# Minibinder design against a DUF3540 domain-containing protein

The target is a DUF3540 domain-containing protein from Thiocapsa roseopersicina, and the sequence used here may represent just one domain of it.

Target sequence: MQTSNAAFHPMEADHSLYLGPGRVVAVTPAKLKIAVTEQCEWAQLALGYPYRARIGDTVLAIAQNGSWYVIGVLSGNGDTVLSVPGDLKLSAPRGRIDLVAAKGMRLRSPRLVIHTDAMSVIAKSIQETFEYAARTIKDAFDLRAGWIRTTVDRDFRVRADRIVQRAQDEVKLDGRKIHLG

The site combines strand residues, including Leu19, Leu45, Ile62, Gln64, Tyr69 and Ile71, with loop residues such as Leu17 and the stretch from Ala46 to Pro50. The binder is a 65-residue helical miniprotein that meets this surface with its first two helices.

Starting binder: GSSRIRRIRAAVAELSFNFSMAGPEKLKELEAAAKILARVAKKNGDDYSYDEVEKLLERIKKRSR

A model of the two together, with the target as the first chain:
């Protein structure tokens, strides 16, 4: 008796075919053991990144004829690590890249280059430490602060066509020699 | 039903993402998973997803050479 449901008679391939969730119950470097409905299966990772699974994570699994693969992570509390043996390129030539983290972000490299037409930094605090720093501003540099302290061990040089300094209370200049003229 | 088709389309997106991120050491697993997904799509009558997965399979095989 042939039915319209093709899974019914050459049914071993249809019944052994799976796409759905699996819960991680054991982890090795190469495979995850996943609980799928009423059974556990060892699954290989078909992910584009090195997923560091934890027991209790829910993954998206696909299978045929006893061969199981993890093709996604649906939920979990474990670390996810992306580590590649060569270069990594992230590109959105028609879109954008968003990086969002609730607890923090770190960038570490011997070299960082940022090239952009516009840059905005909004933070409650900034701390920078350099052995050398150079800043070139073609048009205007506007600085507003509640107070500014500048300490220089050697020369502090200022050059402009015009210098204007105004204080509501006091301008104090102190040194062994003061040259005006 | 329609929930099966939505699941299949999500899996196509997952495989495409994983292929875009993968190094050569994962191409065999990605190819195997894509072949299975093509079978899932065909069994469920999802011709759109089947065509998308076959395109993905072609790209995986080309890169595996």

All structures and outcomes here come from computer prediction, and none from a laboratory measurement. Each step mutates the parent, meaning the best design up to that point, and is compared with it. Mutations are always in the binder.

## Ala11Tyr

Next to the parent, the Ala11Tyr variant is predicted to bind the target far worse. Ala11, on helix 1, rests against target Leu19, whereas the tyrosine variant cannot be placed reliably on the target. Alanine's single methyl group lets a helix come very close to its partner, and there is probably no room here for an aromatic ring. Ala11 stays.

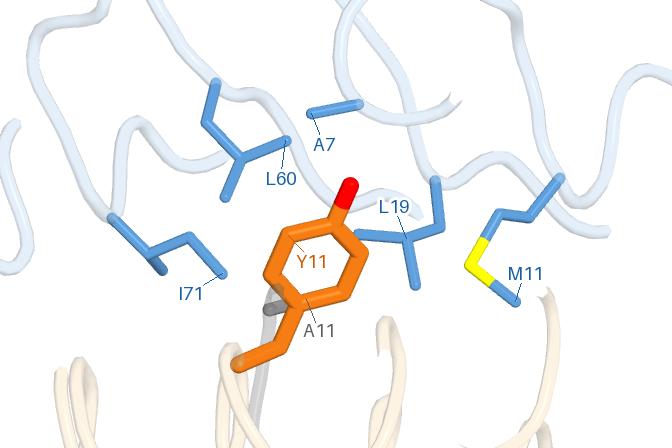
Ala11Tyr near target Leu19, Leu60 and Ile71, with the old side chain in gray, the new one in orange and target residues in blue. These views use one predicted model apiece and draw its polar contacts as dashes; the text follows the consensus of the predictions, so the two can differ.

## Ile36Leu

Our model estimates that Ile36Leu diminishes binding. Ile36, on helix 2, nestles among target Ile62, Ala63, Gln64 and Tyr69, and with leucine the binding geometry becomes uncertain. The two side chains are equal in size but branch at different carbons, so isoleucine's shape may fit better in this parent. The mutation is dropped.

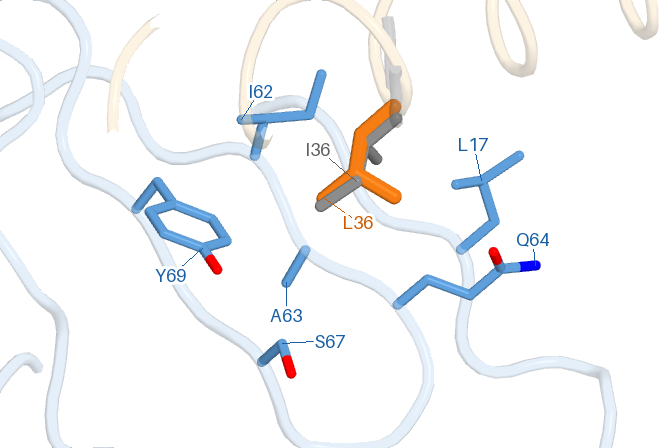
Ile36Leu with target Ile62, Ala63, Gln64 and Tyr69.

## Met21Phe/Ala22Asn/Ala33Ser

Against the parent, Met21Phe/Ala22Asn/Ala33Ser is predicted to make a poorer binder. On helix 1, Phe21 keeps methionine's contact with target Gly48 and adds target Tyr49 and Leu82. In the following loop, Asn22 gives up alanine's faint contact with that glycine. On helix 2, Ala33 sits against target Tyr69, while the more polar Ser33 only grazes it and nearby residues.

Binder Lys26 also loses its hydrogen bond to the backbone of target Leu45. These losses may outweigh the phenylalanine's wider reach, but no single mutation can be blamed, and none is kept.

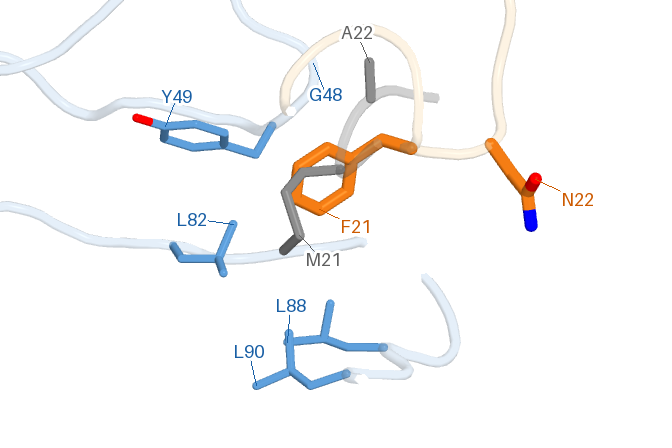
Met21Phe and Ala22Asn with target Gly48, Tyr49 and Leu82.

## Lys55Glu

Introducing Lys55Glu decreases the binder's predicted affinity. Lys55 lies on helix 3 and has no lasting contact with the target, yet reversing its charge leaves the model unsure how the binder docks. The contacts do not explain this result. Lys55 is retained.

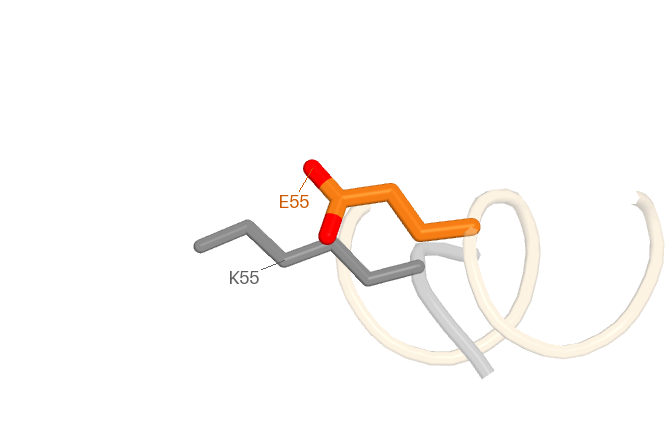
Lys55Glu, with no target residue near enough to be drawn.

## Leu15Gly

The Leu15Gly variant is expected to bind far worse than the parent. Leu15, on helix 1, makes a hydrophobic contact with target Ile71, and the glycine variant has no dependable binding arrangement. Glycine removes the side chain and also tends to destabilize helices, so both effects may contribute. The parent stands.

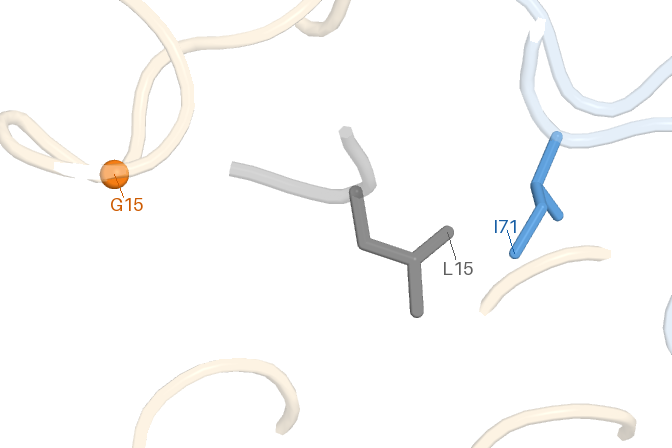
Leu15Gly beside target Ile71, with the variant laid onto the parent's pose.

## Leu30Ile

By our model's estimate, Leu30Ile boosts binding. Both residues lie against target Ala46 from helix 2, so the contacts alone do not account for the gain. Isoleucine carries its branch closer to the backbone, which may give a snugger fit over the small alanine. This variant becomes the parent.

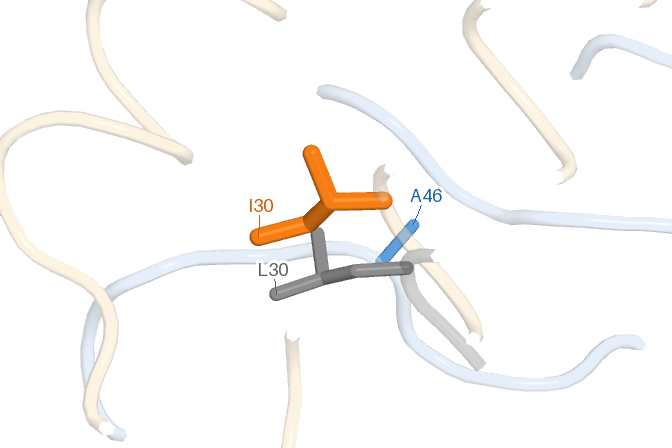
Leu30Ile with target Ala46.

## Leu37Ile

Leu37Ile is predicted to leave the design a poorer binder than its parent. Either side chain contacts target Ile62 from helix 2, but the surroundings shift: binder Leu15 loses target Ile71, while binder Glu14 and Arg39 gain target Gly72 and Leu17, respectively. The altered branching may disturb how the two helices sit together, at the cost of a useful hydrophobic contact. Leu37 stays.

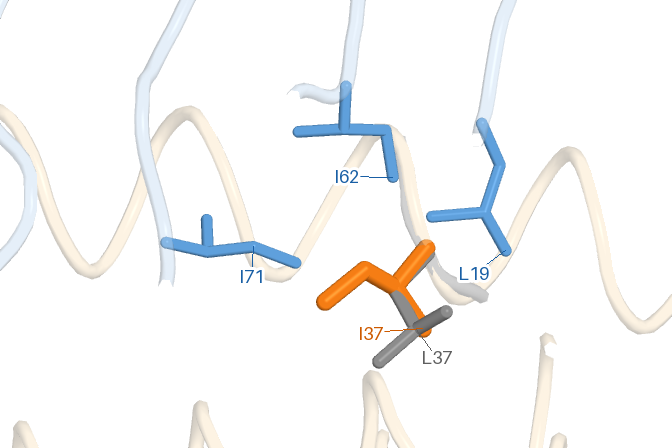
Leu37Ile with target Leu19, Ile62 and Ile71.

## Leu15Phe

Introducing Leu15Phe lowers the computed affinity. Phenylalanine still meets target Ile71, and binder Arg39 picks up target Leu17, so no lost contact explains the decline. Taken with the glycine result, it suggests that this helix 1 position suits a medium-sized aliphatic side chain better than a rigid ring or an empty space. Leu15 is retained.

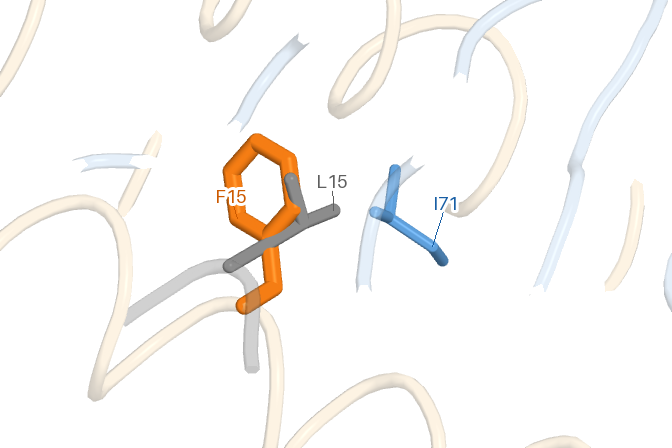
Leu15Phe with target Ile71.

## Glu14Leu

Next to the parent, the Glu14Leu variant is predicted to bind better. Glu14, on helix 1, brushes target Leu60, Ile71 and Gly72, and leucine makes similarly light contact with the first two. Elsewhere, binder Phe17 gains target Leu82 and binder Met21 gains target Val84, while binder Lys43 loses target Asp14.

The benefit may come from removing a charge beside hydrophobic residues, or from those new contacts farther along the helix. Leu14 is carried forward.

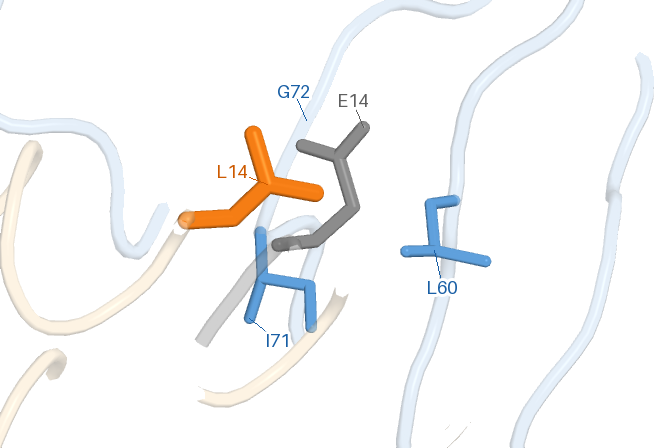
Glu14Leu with target Leu60, Ile71 and Gly72.

## Val40Leu

Our model estimates that Val40Leu makes little difference to binding. Both side chains reach from helix 2 to target Leu17 and Leu19, although binder Phe17 loses target Leu82 in the variant. The pair of target leucines appears to accept the larger hydrophobic residue without rewarding it. The parent keeps Val40.

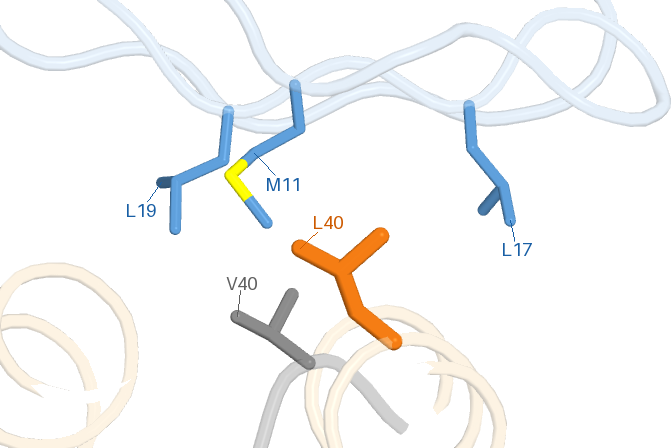
Val40Leu with target Leu17 and Leu19.

## Ile36Asn

Against the parent, Ile36Asn is predicted to make a far poorer binder. Isoleucine's contacts with target Ile62, Ala63, Gln64 and Tyr69 give way to a complex the model cannot settle on. Asparagine brings a polar amide to a largely nonpolar spot, where it would probably shed water without finding good hydrogen-bond partners. Ile36 stays.

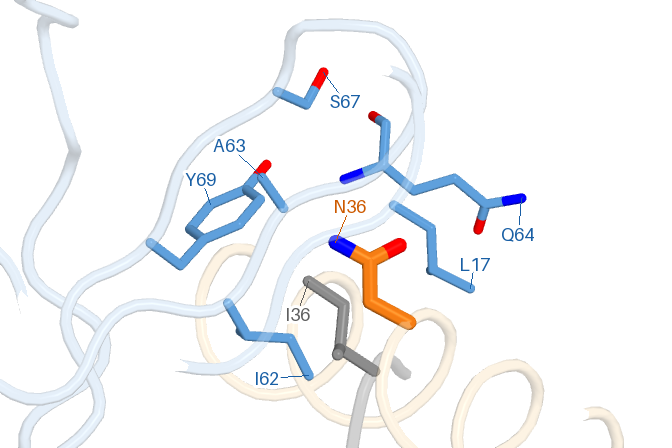
Ile36Asn with target Ile62, Ala63, Gln64 and Tyr69.

## Lys26Arg/Glu29Met/Ile36Leu

Introducing Lys26Arg/Glu29Met/Ile36Leu, all on helix 2, leaves the predicted affinity about the same. Lys26 hydrogen-bonds to the backbone of target Leu45, whereas Arg26 leans on that residue and bonds to the backbone of target Leu47 and Tyr49. Met29 keeps glutamate's contacts with target Gln44, Ala46 and Tyr69 and adds Leu45. Leu36 touches the same four target residues as isoleucine. In addition, binder Asn18 gains a contact with target Gly48, and binder Arg39 a hydrogen bond to target Gln64.

Ile36Leu was unfavorable alone, so either its companions or the changes since made to the parent may offset it. The set is not adopted.

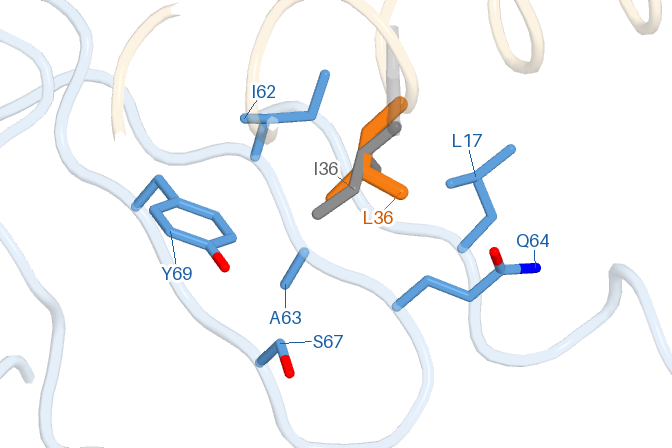
Ile36Leu, from the triple variant, with target Ile62, Ala63, Gln64 and Tyr69.

## Arg4Met/Glu29Asn/Arg39Ala

The Arg4Met/Glu29Asn/Arg39Ala variant is expected to bind better than the parent. Early in helix 1, Arg4 makes no persistent contact, while Met4 just reaches target Leu19. On helix 2, Asn29 keeps target Ala46 and Tyr69, gives up Gln44 and forms a hydrogen bond to the backbone of Leu45. Binder Lys26 loses its own bond to that backbone and lies against target Gly48 instead. Ala39 retains arginine's contact with target Leu17 but not with Gln64.

A short amide suits bonding to an exposed backbone, and removing two arginines near target leucines may also help. The contributions cannot be separated, and all three mutations pass to the new parent.

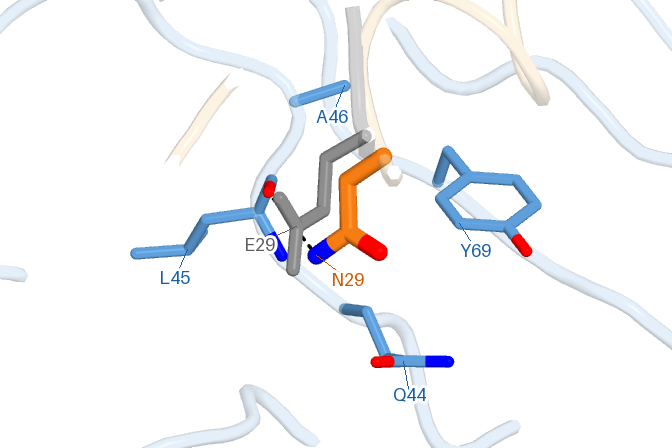
Glu29Asn with target Gln44, Leu45, Ala46 and Tyr69.

## Arg7Leu

Our model finds binding essentially unchanged by Arg7Leu. Arg7, on helix 1, hydrogen-bonds to the backbone of target Leu19 and contacts both it and Gly20. Leucine cannot make that side-chain bond, but sits against target Leu19 and Leu60. The added hydrophobic contact plausibly balances the lost polar one. Arg7 is retained.

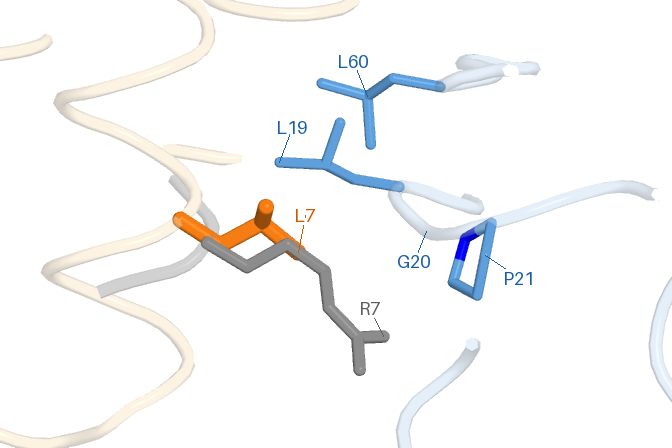
Arg7Leu with target Leu19, Gly20 and Leu60.

## Lys26Arg

Lys26Arg is predicted to leave the binder about as good as its parent. Lysine contacts target Gly48, and the longer arginine extends along the same loop to Tyr49 and Pro50. The backbone hydrogen bonds it made in the earlier triple variant do not appear here. Extra contact from a flexible, charged side chain seems to be worth little at this spot, and Lys26 stays.

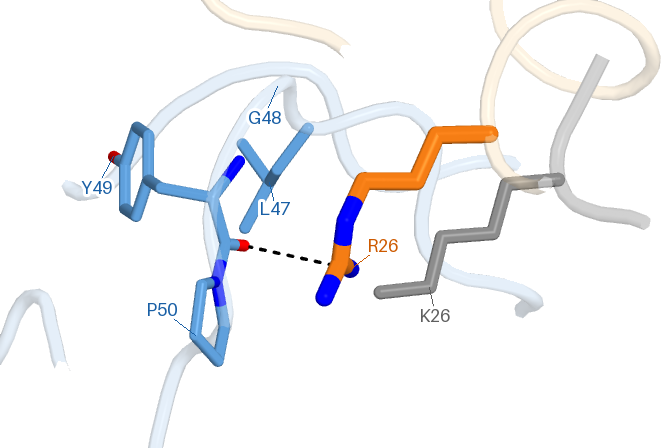
Lys26Arg with target Gly48, Tyr49 and Pro50.

## Phe17Thr

Introducing Phe17Thr has little effect on the computed affinity. Binder Phe17, on helix 1, rests on target Tyr49, while the smaller threonine holds no consistent contact. Binder Met21 now reaches that tyrosine, and binder Asn29 gains target Gln44. The aromatic pairing therefore looks dispensable, perhaps because methionine fills in. The parent is unchanged.

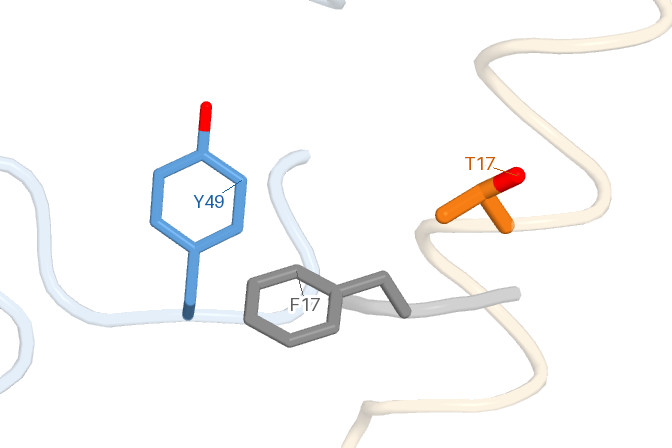
Phe17Thr with target Tyr49.

## Val40Met

Next to the parent, the Val40Met variant is predicted to bind about equally well. Methionine keeps valine's contacts with target Leu17 and Leu19 and adds Tyr18. Binder Asn29 gains target Gln44, but binder Arg7 loses target Gly20 and binder Ala39 loses target Leu17. As with leucine, a larger hydrophobic side chain seems to be accommodated with no net benefit. Val40 stays.

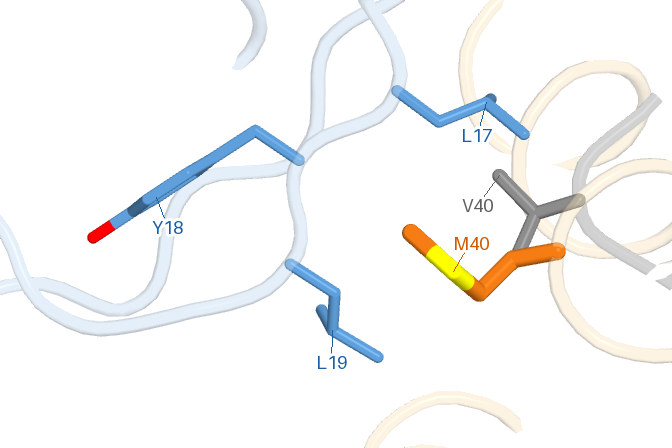
Val40Met with target Leu17, Tyr18 and Leu19.

## Ile30Asn

Our model estimates that Ile30Asn weakens binding. Isoleucine sits against target Ala46, whereas asparagine only skims Ala46 and Leu47. Binder Lys26 also loses target Gly48, and binder Ala33 loses target Tyr69. This suggests that a well-fitting hydrophobic residue at position 30 helps seat the neighboring turns of helix 2. Ile30 is kept.

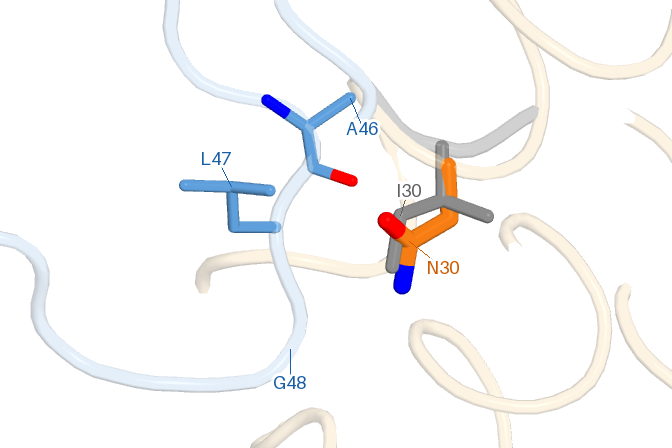
Ile30Asn with target Ala46, Leu47 and Gly48.

## The resulting design

The best design overall is the one produced by the Arg4Met/Glu29Asn/Arg39Ala step, which also inherits Leu30Ile and Glu14Leu. It is predicted to bind far better than the starting binder, and its interface is modelled with confidence.

Final binder: GSSMIRRIRAAVALLSFNFSMAGPEKLKNIEAAAKILAAVAKKNGDDYSYDEVEKLLERIKKRSR

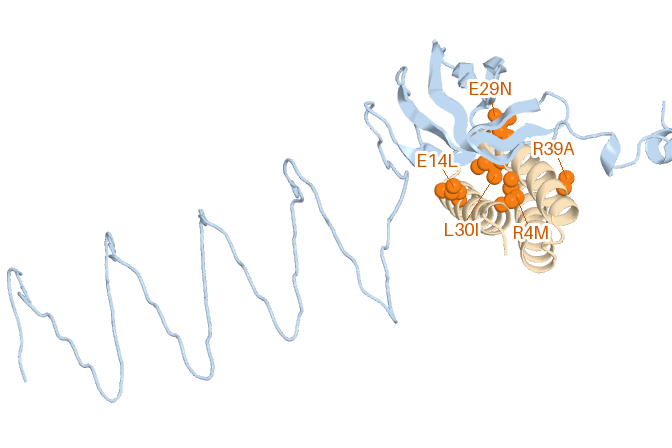
The whole final complex, with the target in pale blue, the binder in pale orange and side chains that differ from the start as orange spheres.

## What this target wants from a binder

The predictions favor a closely fitted hydrophobic face across two helices. On helix 1, that means a small residue at position 11 against target Leu19, leucine at 15 against target Ile71, and leucine in preference to glutamate at 14. On helix 2, it means isoleucine at 30 over target Ala46, isoleucine at 36 between target Ile62 and Tyr69, and leucine at 37 against target Ile62. Branching matters, since swapping leucine and isoleucine helps or hurts depending on position and context.

The modelled hydrogen bonds go to the target's backbone. Binder Asn18 bonds to target Ala46, Gly48 and Ile71, although it was never varied. Binder Asn29 bonds to target Leu45, and is favored as part of a set with Met4 and Ala39.

There is more freedom at binder position 40, where valine, leucine and methionine fare alike, and also at 7, 17 and 26, where changing contacts makes little predicted difference. The predictions argue against aromatic bulk at 11 or 15, glycine at 15, asparagine at 30 or 36, and glutamate at 55, even though that position lies away from the interface.